Interviewer: What surface of the target does the binder cover?

Designer: A patch of strands and surrounding loops on a 3-keto-disaccharide hydrolase domain-containing protein from the PVC group. It mixes aromatic rings, charged side chains and exposed backbone. All structures and binding effects here are inferred by computation, not observed.

Interviewer: The target is: MNALRRALVVAVVAACSAAWAEDKKAGWKCIMPGKDLDGWTTKTPEKFKMEDGCLVGWQEDGKGGDIFTTEEFDNFELRFTYKMKWPANSGVWFRTGYQFDILKWTKPKTFSGAFYYPGCPTTFAFVNLDESIENRDDWNEGQVYANGDKIIMWLNGRKMGEATVNKIAKGKVGVQVHGGAGFKGMKITIKSIEIRPLAKDEGPTEPKK

The starting 69-residue minibinder is: GELTEEEMEELAKENWDKIKKEFLGQRGLEEEDIETDEENYEDFLVEAENKLDIMAYVKLQEREREEEQ

The two are predicted to dock like this:
């Protein structure tokens, strides 16, 4: 291996290490459940488990359930990596009652990455009309910025939308397994969930990709 | 801390049609599909209960924010 090739390899390794160290320095914290779902609570423990370091939610009986952190969060960025078994309806709750929705819906039309909350006059504060953004049978990366009333969401590095919603200031992070006969056999697998607290005037960190 | 039974009933009455619209849109169904299919109707009721619980949480959060003003 000549000196130029060795220098290039060292530079690539150093760049990867610097990116990893920068994530830790930036204050991202893992909030995945412990082995027995420690740190999270659910009324439907039979619908969730930790498997190979992943949080898995599923249902076979048409009945749904949610799991939530015991801890609450107010202003933050949230990022998570997930994979679905379709047909399905799922989502990641933040501030308890806001949702990064993971679905295929027809009225109104949307794909995953829609911002849903119960009582929203338009059902979704914004939607995703581009089905190709989500990797249907592979890993996806979702990200949420929630600071004050401002909510911004991304799916796989693509901005889904931005909204101002003055309903909930603080709450839990959660994962939904949606009920319904049409979703029997659905599964969501979450490989990571990380959160970073924000200062009041801090802007969003654009996702990599 | 919680909404009374009367407050929950009022919340349900105010939001019933919207919850139904969301349920139908989510599944690509029409209103007739929940009127004529028992499984669809039961799924609708389960979803409605869950959504009303979240709406109740939002309403309590709004009340708490107002009381802190």
């Amino acid at each position: 291996m000549n000196a130029l090739r060795r220098a290039l390899v060292v530079a690539v390794v150093a760049a990867c290490s610097a990116a990893w160290a920068e994530d830790k320095k930036a204050g991202w914290k893992c909030i995945m459940p412990g082995k027995d779902l420690d740190g999270w609570t659910t009324k439907t423990p039979e619908k969730f488990k930790m498997e190979d370091g992943c949080l898995v939610g599923w249902q076979e009986d048409g009945k749904g359930g949610d799991i939530f952190t015991t801890e609450e969060f107010d202003n933050f960025e949230l990022r998570f990596t997930y994979k679905m078994k379709w047909p399905a309806n799922s989502g990641v709750w933040f501030r308890t009652g806001y949702q990064f929705d993971i679905l295929k819906w027809t009225k109104p039309k949307t794909f995953s990455g829609a911002f849903y909350y119960p009582g929203c006059p338009t059902t979704f504060a914004f939607v995703n009309l581009d089905e190709s953004i989500e990797n249907r049978d592979d890993w996806n990366e979702g990200q949420v910025y929630a600071n004050g009333d401002k909510i911004i969401m991304w799916l796989n590095g693509r901005k889904m939308g931005e909204a101002t919603v003055n309903k909930i200031a603080k709450g839990k992070v959660g994962v939904q397994v949606h009920g319904g006969a049409g979703f029997k056999g659905m599964k969501i697998t979450i490989k990571s969930i990380e959160i970073r607290p924000l200062a009041k005037d801090e802007g969003p960190t654009e996702p990599k990709k | 801390g919680e909404l009374t039974e009367e407050e929950m009933e009022e919340l349900a009455k105010e939001n019933w049609d919207k919850i139904k619209k969301e349920f139908l849109g989510q599944r690509g169904l029409e209103e007739e599909d929940i009127e004529t299919d028992e499984e669809n109707y039961e799924d609708f009721l389960v979803e409605a209960e869950n959504k009303l619980d979240i709406m109740a949480y939002v309403k309590l959060q709004e009340r708490e924010r107002e009381e802190e003003q």

Each variant mutates the best binder so far, the incumbent. What about M55->F with R65->Y?

Designer: Binder M55 rests on target P118, and R65 grazes target K167 and A169. Computed binding goes down. The model cannot place this variant reliably, so the cause is unclear.

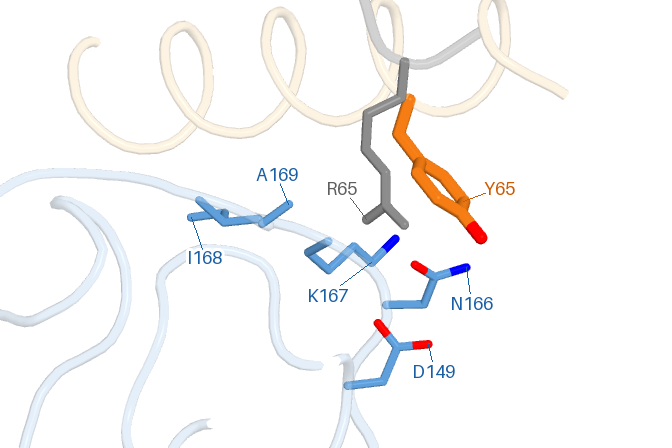
R65->Y, laid onto the earlier pose, near target K167 and A169, with the old side chain gray, the new orange and the target blue. The close-ups each come from a single predicted structure, whose polar contacts are dashed; the discussion ignores those that don't recur across predictions.

Interviewer: And E47->L, I54->V, E62->T and R65->L?

Designer: E47 lies against target H178 and I54 against W93 and P118, while E62 and R65 skim target K167. The modelled interaction gets much weaker. No dependable pose emerges, and no single mutation can be blamed.

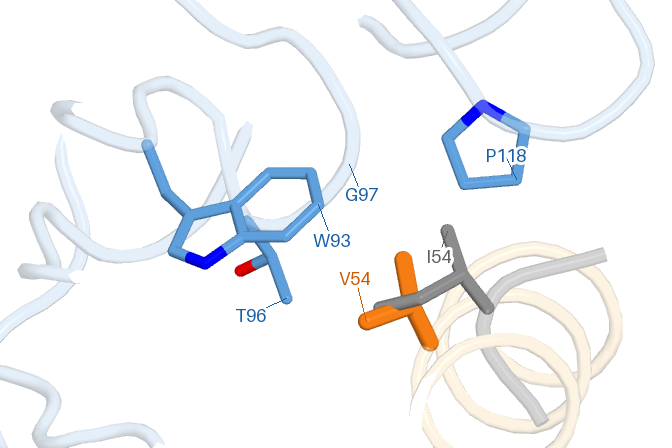
I54->V beside target W93 and P118.

Interviewer: Suppose I54->V comes with K18->L, F23->I and Q61->M?

Designer: Besides I54's contacts, K18 brushes target G119, Q61 brushes I168 through K170, and F23 has no stable partner. The set is expected to hurt. Its placement is too uncertain to say why.

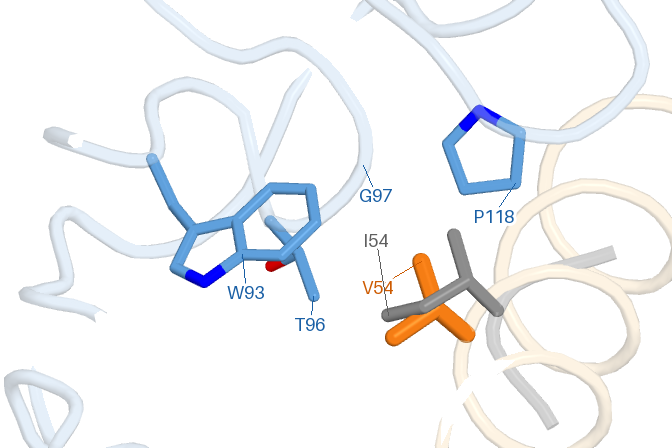
I54->V among target W93, T96 and P118.

Interviewer: How about N50->S, I54->Q, Y57->E and Q61->E?

Designer: Y57 leans on target T96, I54 and Q61 sit as before, and N50 makes no lasting contact. This variant is far less likely to bind, by the model. Its pose is unresolved, though making two hydrophobic contact residues polar may be costly.

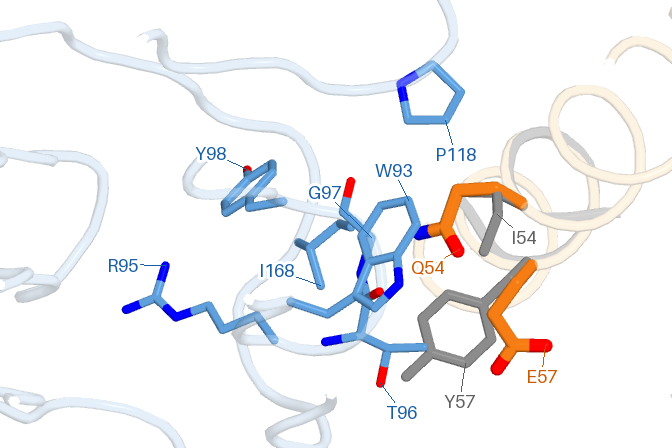
Y57->E and I54->Q, laid onto the earlier pose, near target W93, T96 and P118.

Interviewer: What do E22->L and E39->Y do?

Designer: E22 touches target W105 and hydrogen-bonds to Y116, and E39 meets target A181. The pair is predicted to weaken binding. Leucine cannot make that hydrogen bond, but without a trustworthy pose this explanation is tentative.

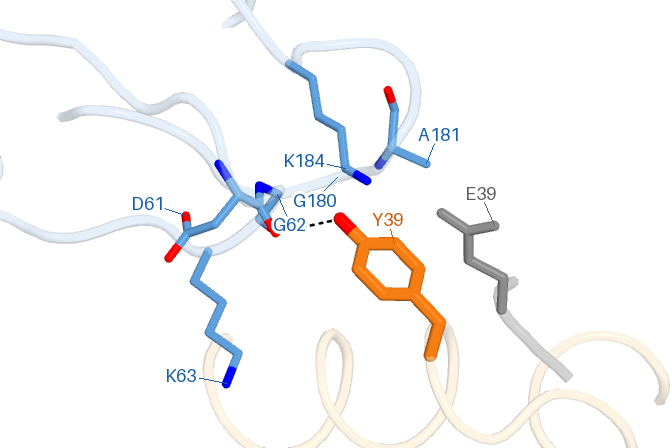
E39->Y near target G180 and A181.

Interviewer: And E22->D with V46->N?

Designer: E22 has those same partners, and V46 has no regular contact. Computed binding goes up sharply, making this the incumbent. The shorter D22 keeps target W105 and bonds to T123. N46 reaches target K63 and bonds to the G64 backbone. Binder K18 also gains bonds to target C120 and T123, although R27 loses one to G179. New polar links at two separate spots probably help.

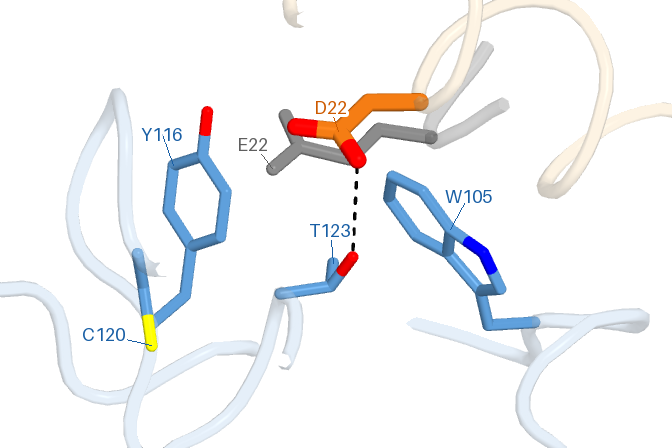
E22->D with target W105, Y116 and T123.

Interviewer: What about K18->Y, Q26->N, V58->I and R65->H?

Designer: K18 holds those new bonds. Q26 bonds to target N89 and T106 and touches W105 and F183, and V58 contacts target T96 and I168. R65 now forms a salt bridge with target E72 and bonds to the K170 backbone. The modelled interaction gets much weaker. The binder shifts, H65 disengages, Y18 hardly touches, N26 keeps only W105 and I58 only I168. Losing so many polar anchors is the likely cause.

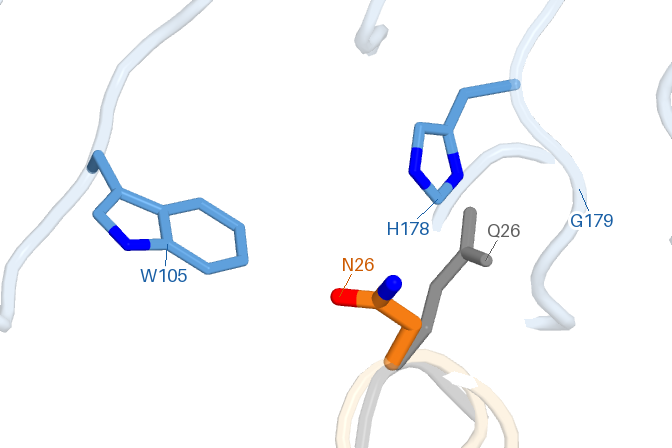
Q26->N near target W105 and H178, with the old binder laid onto the new pose.

Interviewer: And K21->R with Y41->R?

Designer: Neither old residue consistently touches the target. This variant is more likely to bind, by the model, and becomes the incumbent. R21 bonds to target T123 and the backbone of C120 and P121, taking over from binder K18. Arginine's several hydrogen-bond donors plausibly suit that loop. R41 stays unengaged, though an indirect contribution remains possible.

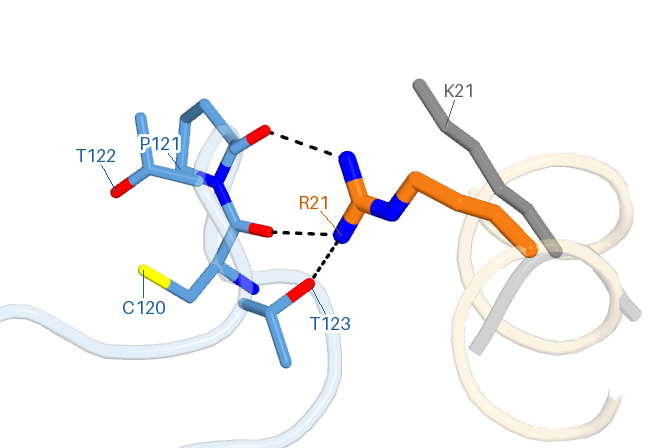
K21->R beside target C120, P121 and T123.

Interviewer: How do E47->V and R65->Q fare?

Designer: E47 adjoins target H178, and R65 grips target E72 and K170. They are expected to hurt badly. V47 still meets H178, but Q65 merely grazes target A169. Shorter and neutral, glutamine cannot replace the salt bridge, which probably matters.

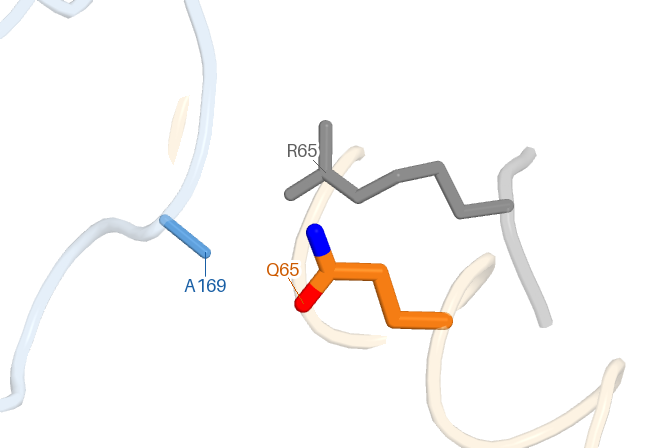
R65->Q near target A169, with the old binder laid onto the new pose.

Interviewer: And Q61->Y with R65->E?

Designer: Q61 bonds to target T96 and touches K172, alongside R65's salt bridge. Computed binding goes down steeply. Y61 settles against target K170, and E65 has no partner. An acid is presumably a poor match for target E72.

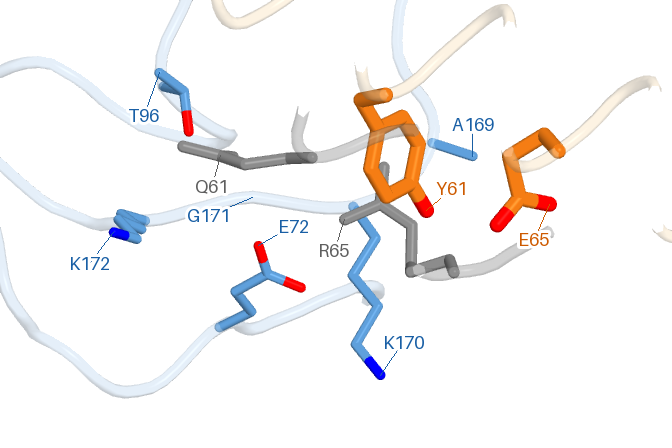
Q61->Y and R65->E near target E72, T96 and K170.

Interviewer: What of R21->N, Q26->M, V58->M and R65->Q?

Designer: R21 holds the target's C120 loop, Q26 its N89 and T106, V58 its T96 and I168, and R65 its E72. The set is predicted to weaken binding. In a shifted pose, both methionines find nonpolar contacts, but N21 and Q65 largely let go. Binder K18 returns to the loop, apparently without making up for the lost bonds.

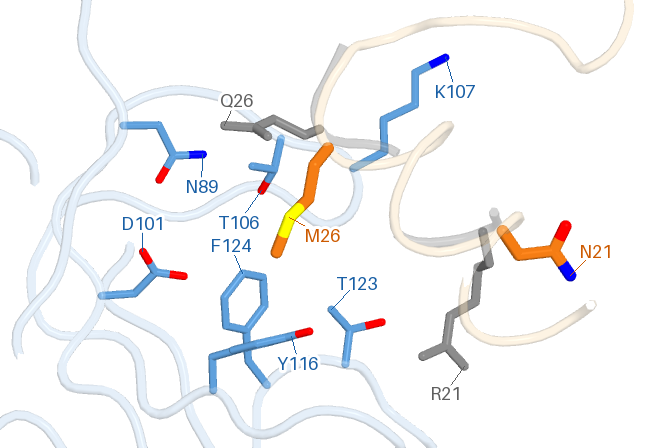
Q26->M and R21->N near target N89, Y116, T123 and F124.

Interviewer: And K18->S, R27->Y, Q61->E and E68->A?

Designer: K18 touches target G119, R27 skims F183 and nearby loops, Q61 engages T96 and K172, and binder E68 has no partner. The modelled interaction gets stronger, so all four enter the incumbent. Y27 lies against target F183. E61 keeps the T96 bond and adds a salt bridge to K172, despite the like charge of target E72 nearby. S18 and A68 make little or no contact. The aromatic contact and charge pair could both help, but neither is isolated.

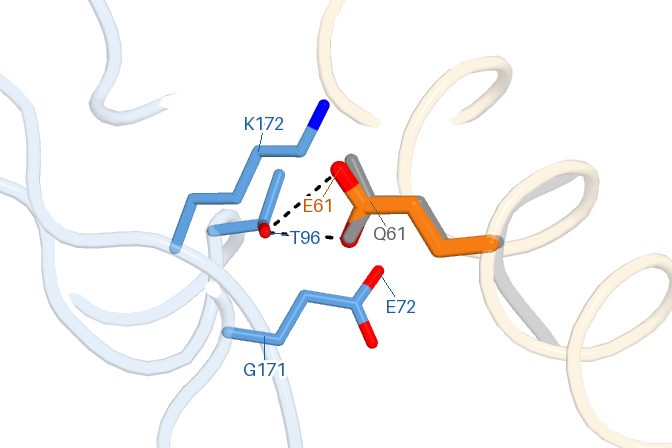
Q61->E among target E72, T96 and K172.

Interviewer: What happens with E47->Q and V58->A?

Designer: E47 flanks target H178, and V58 spans target T96 and I168. By the model, the variant is much less likely to bind. Q47 adds a bond to the target's G179 backbone, but A58 loses I168 and binder N46 loses its contacts. Alanine may leave a hydrophobic gap.

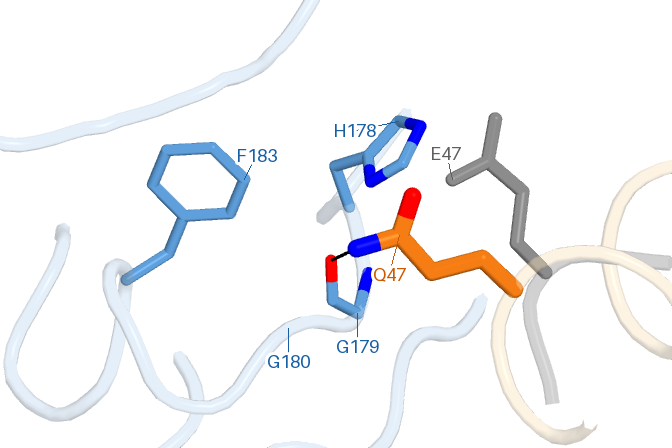
E47->Q near target H178 and G179.

Interviewer: And I54->V with M55->Q?

Designer: I54 now covers target F68 and W93, and M55 covers P118. Computed binding is essentially unchanged, and the incumbent stays. V54 keeps both rings and adds target T96, while Q55 keeps P118. Preserved contacts probably explain the tolerance.

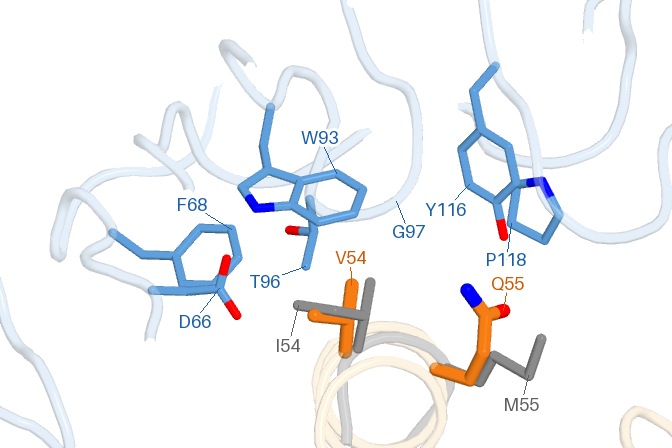
I54->V and M55->Q with target F68, W93 and P118.

Interviewer: How about G25->R and R65->Y?

Designer: G25 bonds backbone to backbone with target T106 and K107, and R65 pairs with target E72. These mutations are expected to hurt. R25 bonds to target T123 instead, and Y65 lies on A169 and K170 with no salt bridge. Binder Q26 also loses bonds, suggesting that the close backbone fit depends on glycine.

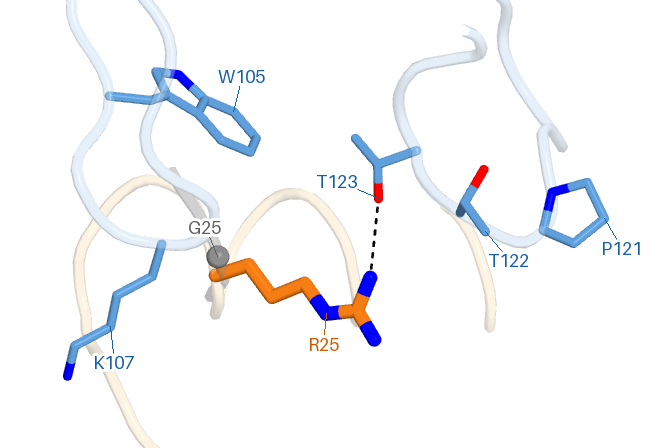
G25->R near target W105, K107 and T123.

Interviewer: And G25->S, Q26->K, K51->A and M55->V?

Designer: G25 and Q26 clasp the target's T106 loop, K51 touches target Y116, and M55 touches P118. The set is predicted to weaken binding greatly. S25 and K26 bond through their backbones to target W105 instead, A51 hardly makes contact, and V55 keeps P118. Disrupting the clasp is a plausible cause.

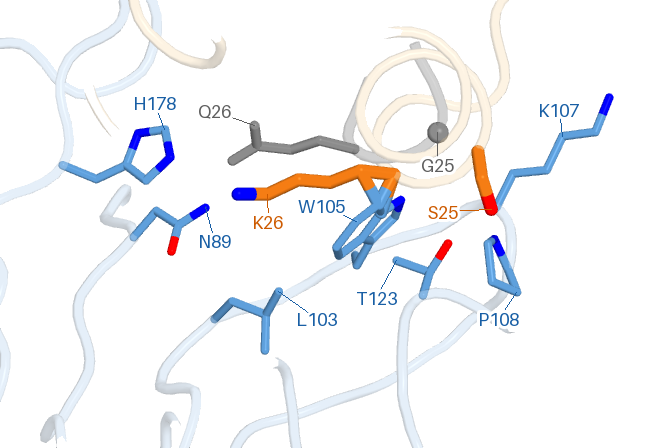
Q26->K and G25->S near target N89, W105 and K107.

Interviewer: What about E47->F with K51->W?

Designer: They replace contacts with target H178 and Y116. The modelled interaction holds about level, so neither is kept. F47 retains H178 and W51 moves to target P118, while binder N46 loses its contacts. The new rings may only offset that loss.

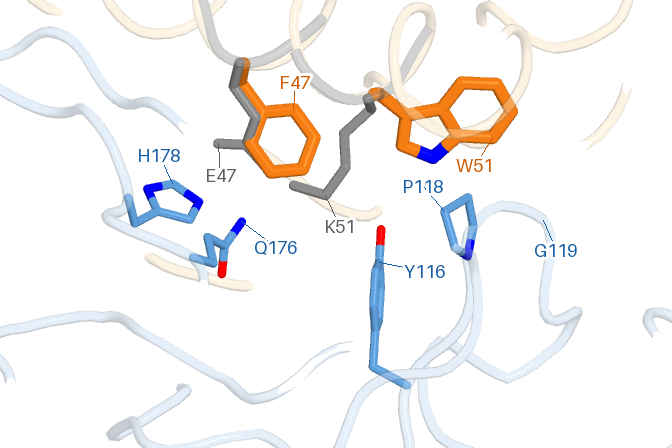
K51->W and E47->F near target Y116, P118 and H178.

Interviewer: And E47->R with Y57->K?

Designer: E47 borders target H178, and Y57 lies on target K43 and F68. Computed binding scarcely moves, leaving the incumbent in place. R47 bonds to target Y116 and H178, and K57 keeps F68 but approaches the positive K172. Binder Q26 and N46 lose bonds, so gains and losses may cancel.

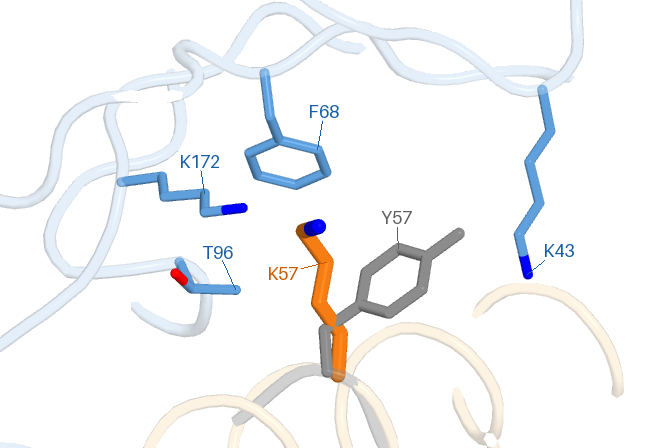
Y57->K among target K43, F68, T96 and K172.

Interviewer: Which design comes out best?

Designer: The one carrying K18->S, K21->R, E22->D, R27->Y, Y41->R, V46->N, Q61->E and E68->A. It has a confidently modelled interface and is far more likely to bind than the start, by the model.

Its sequence is: GELTEEEMEELAKENWDSIKRDFLGQYGLEEEDIETDEENREDFLNEAENKLDIMAYVKLEEREREEAQ

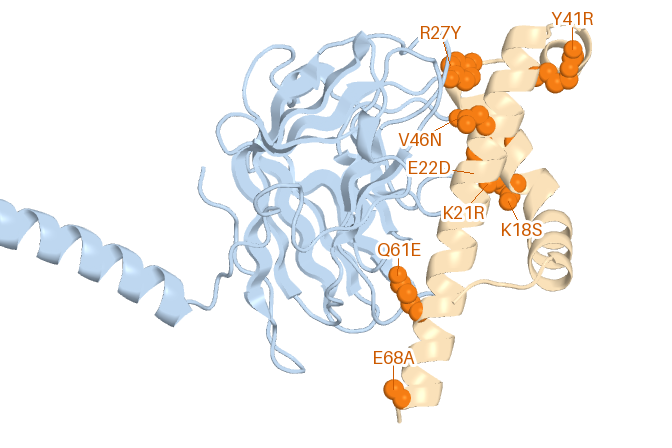
The final complex, with the target pale blue, the binder pale orange and side chains that differ from the start as orange spheres.

Interviewer: What does this target want from a binder?

Designer: On the binder's first helix, the predictions favor R21 and D22 bonding around target T123, G25 and Q26 fitting closely against the T106 loop, and an aromatic residue at 27 beside target F183. On its third helix, they favor N46 bonding to target G64, and medium hydrophobic side chains at 54, against target F68 and W93, and at 58, against I168. Charges should be complementary, with E61 facing target K172 and R65 facing E72. Binder positions 47, 51, 55 and 57 accept some substitutions.

The predictions argue against replacing binder G25, Q26, V58 or R65. Every variant that does so lowers computed binding, though always with other mutations alongside.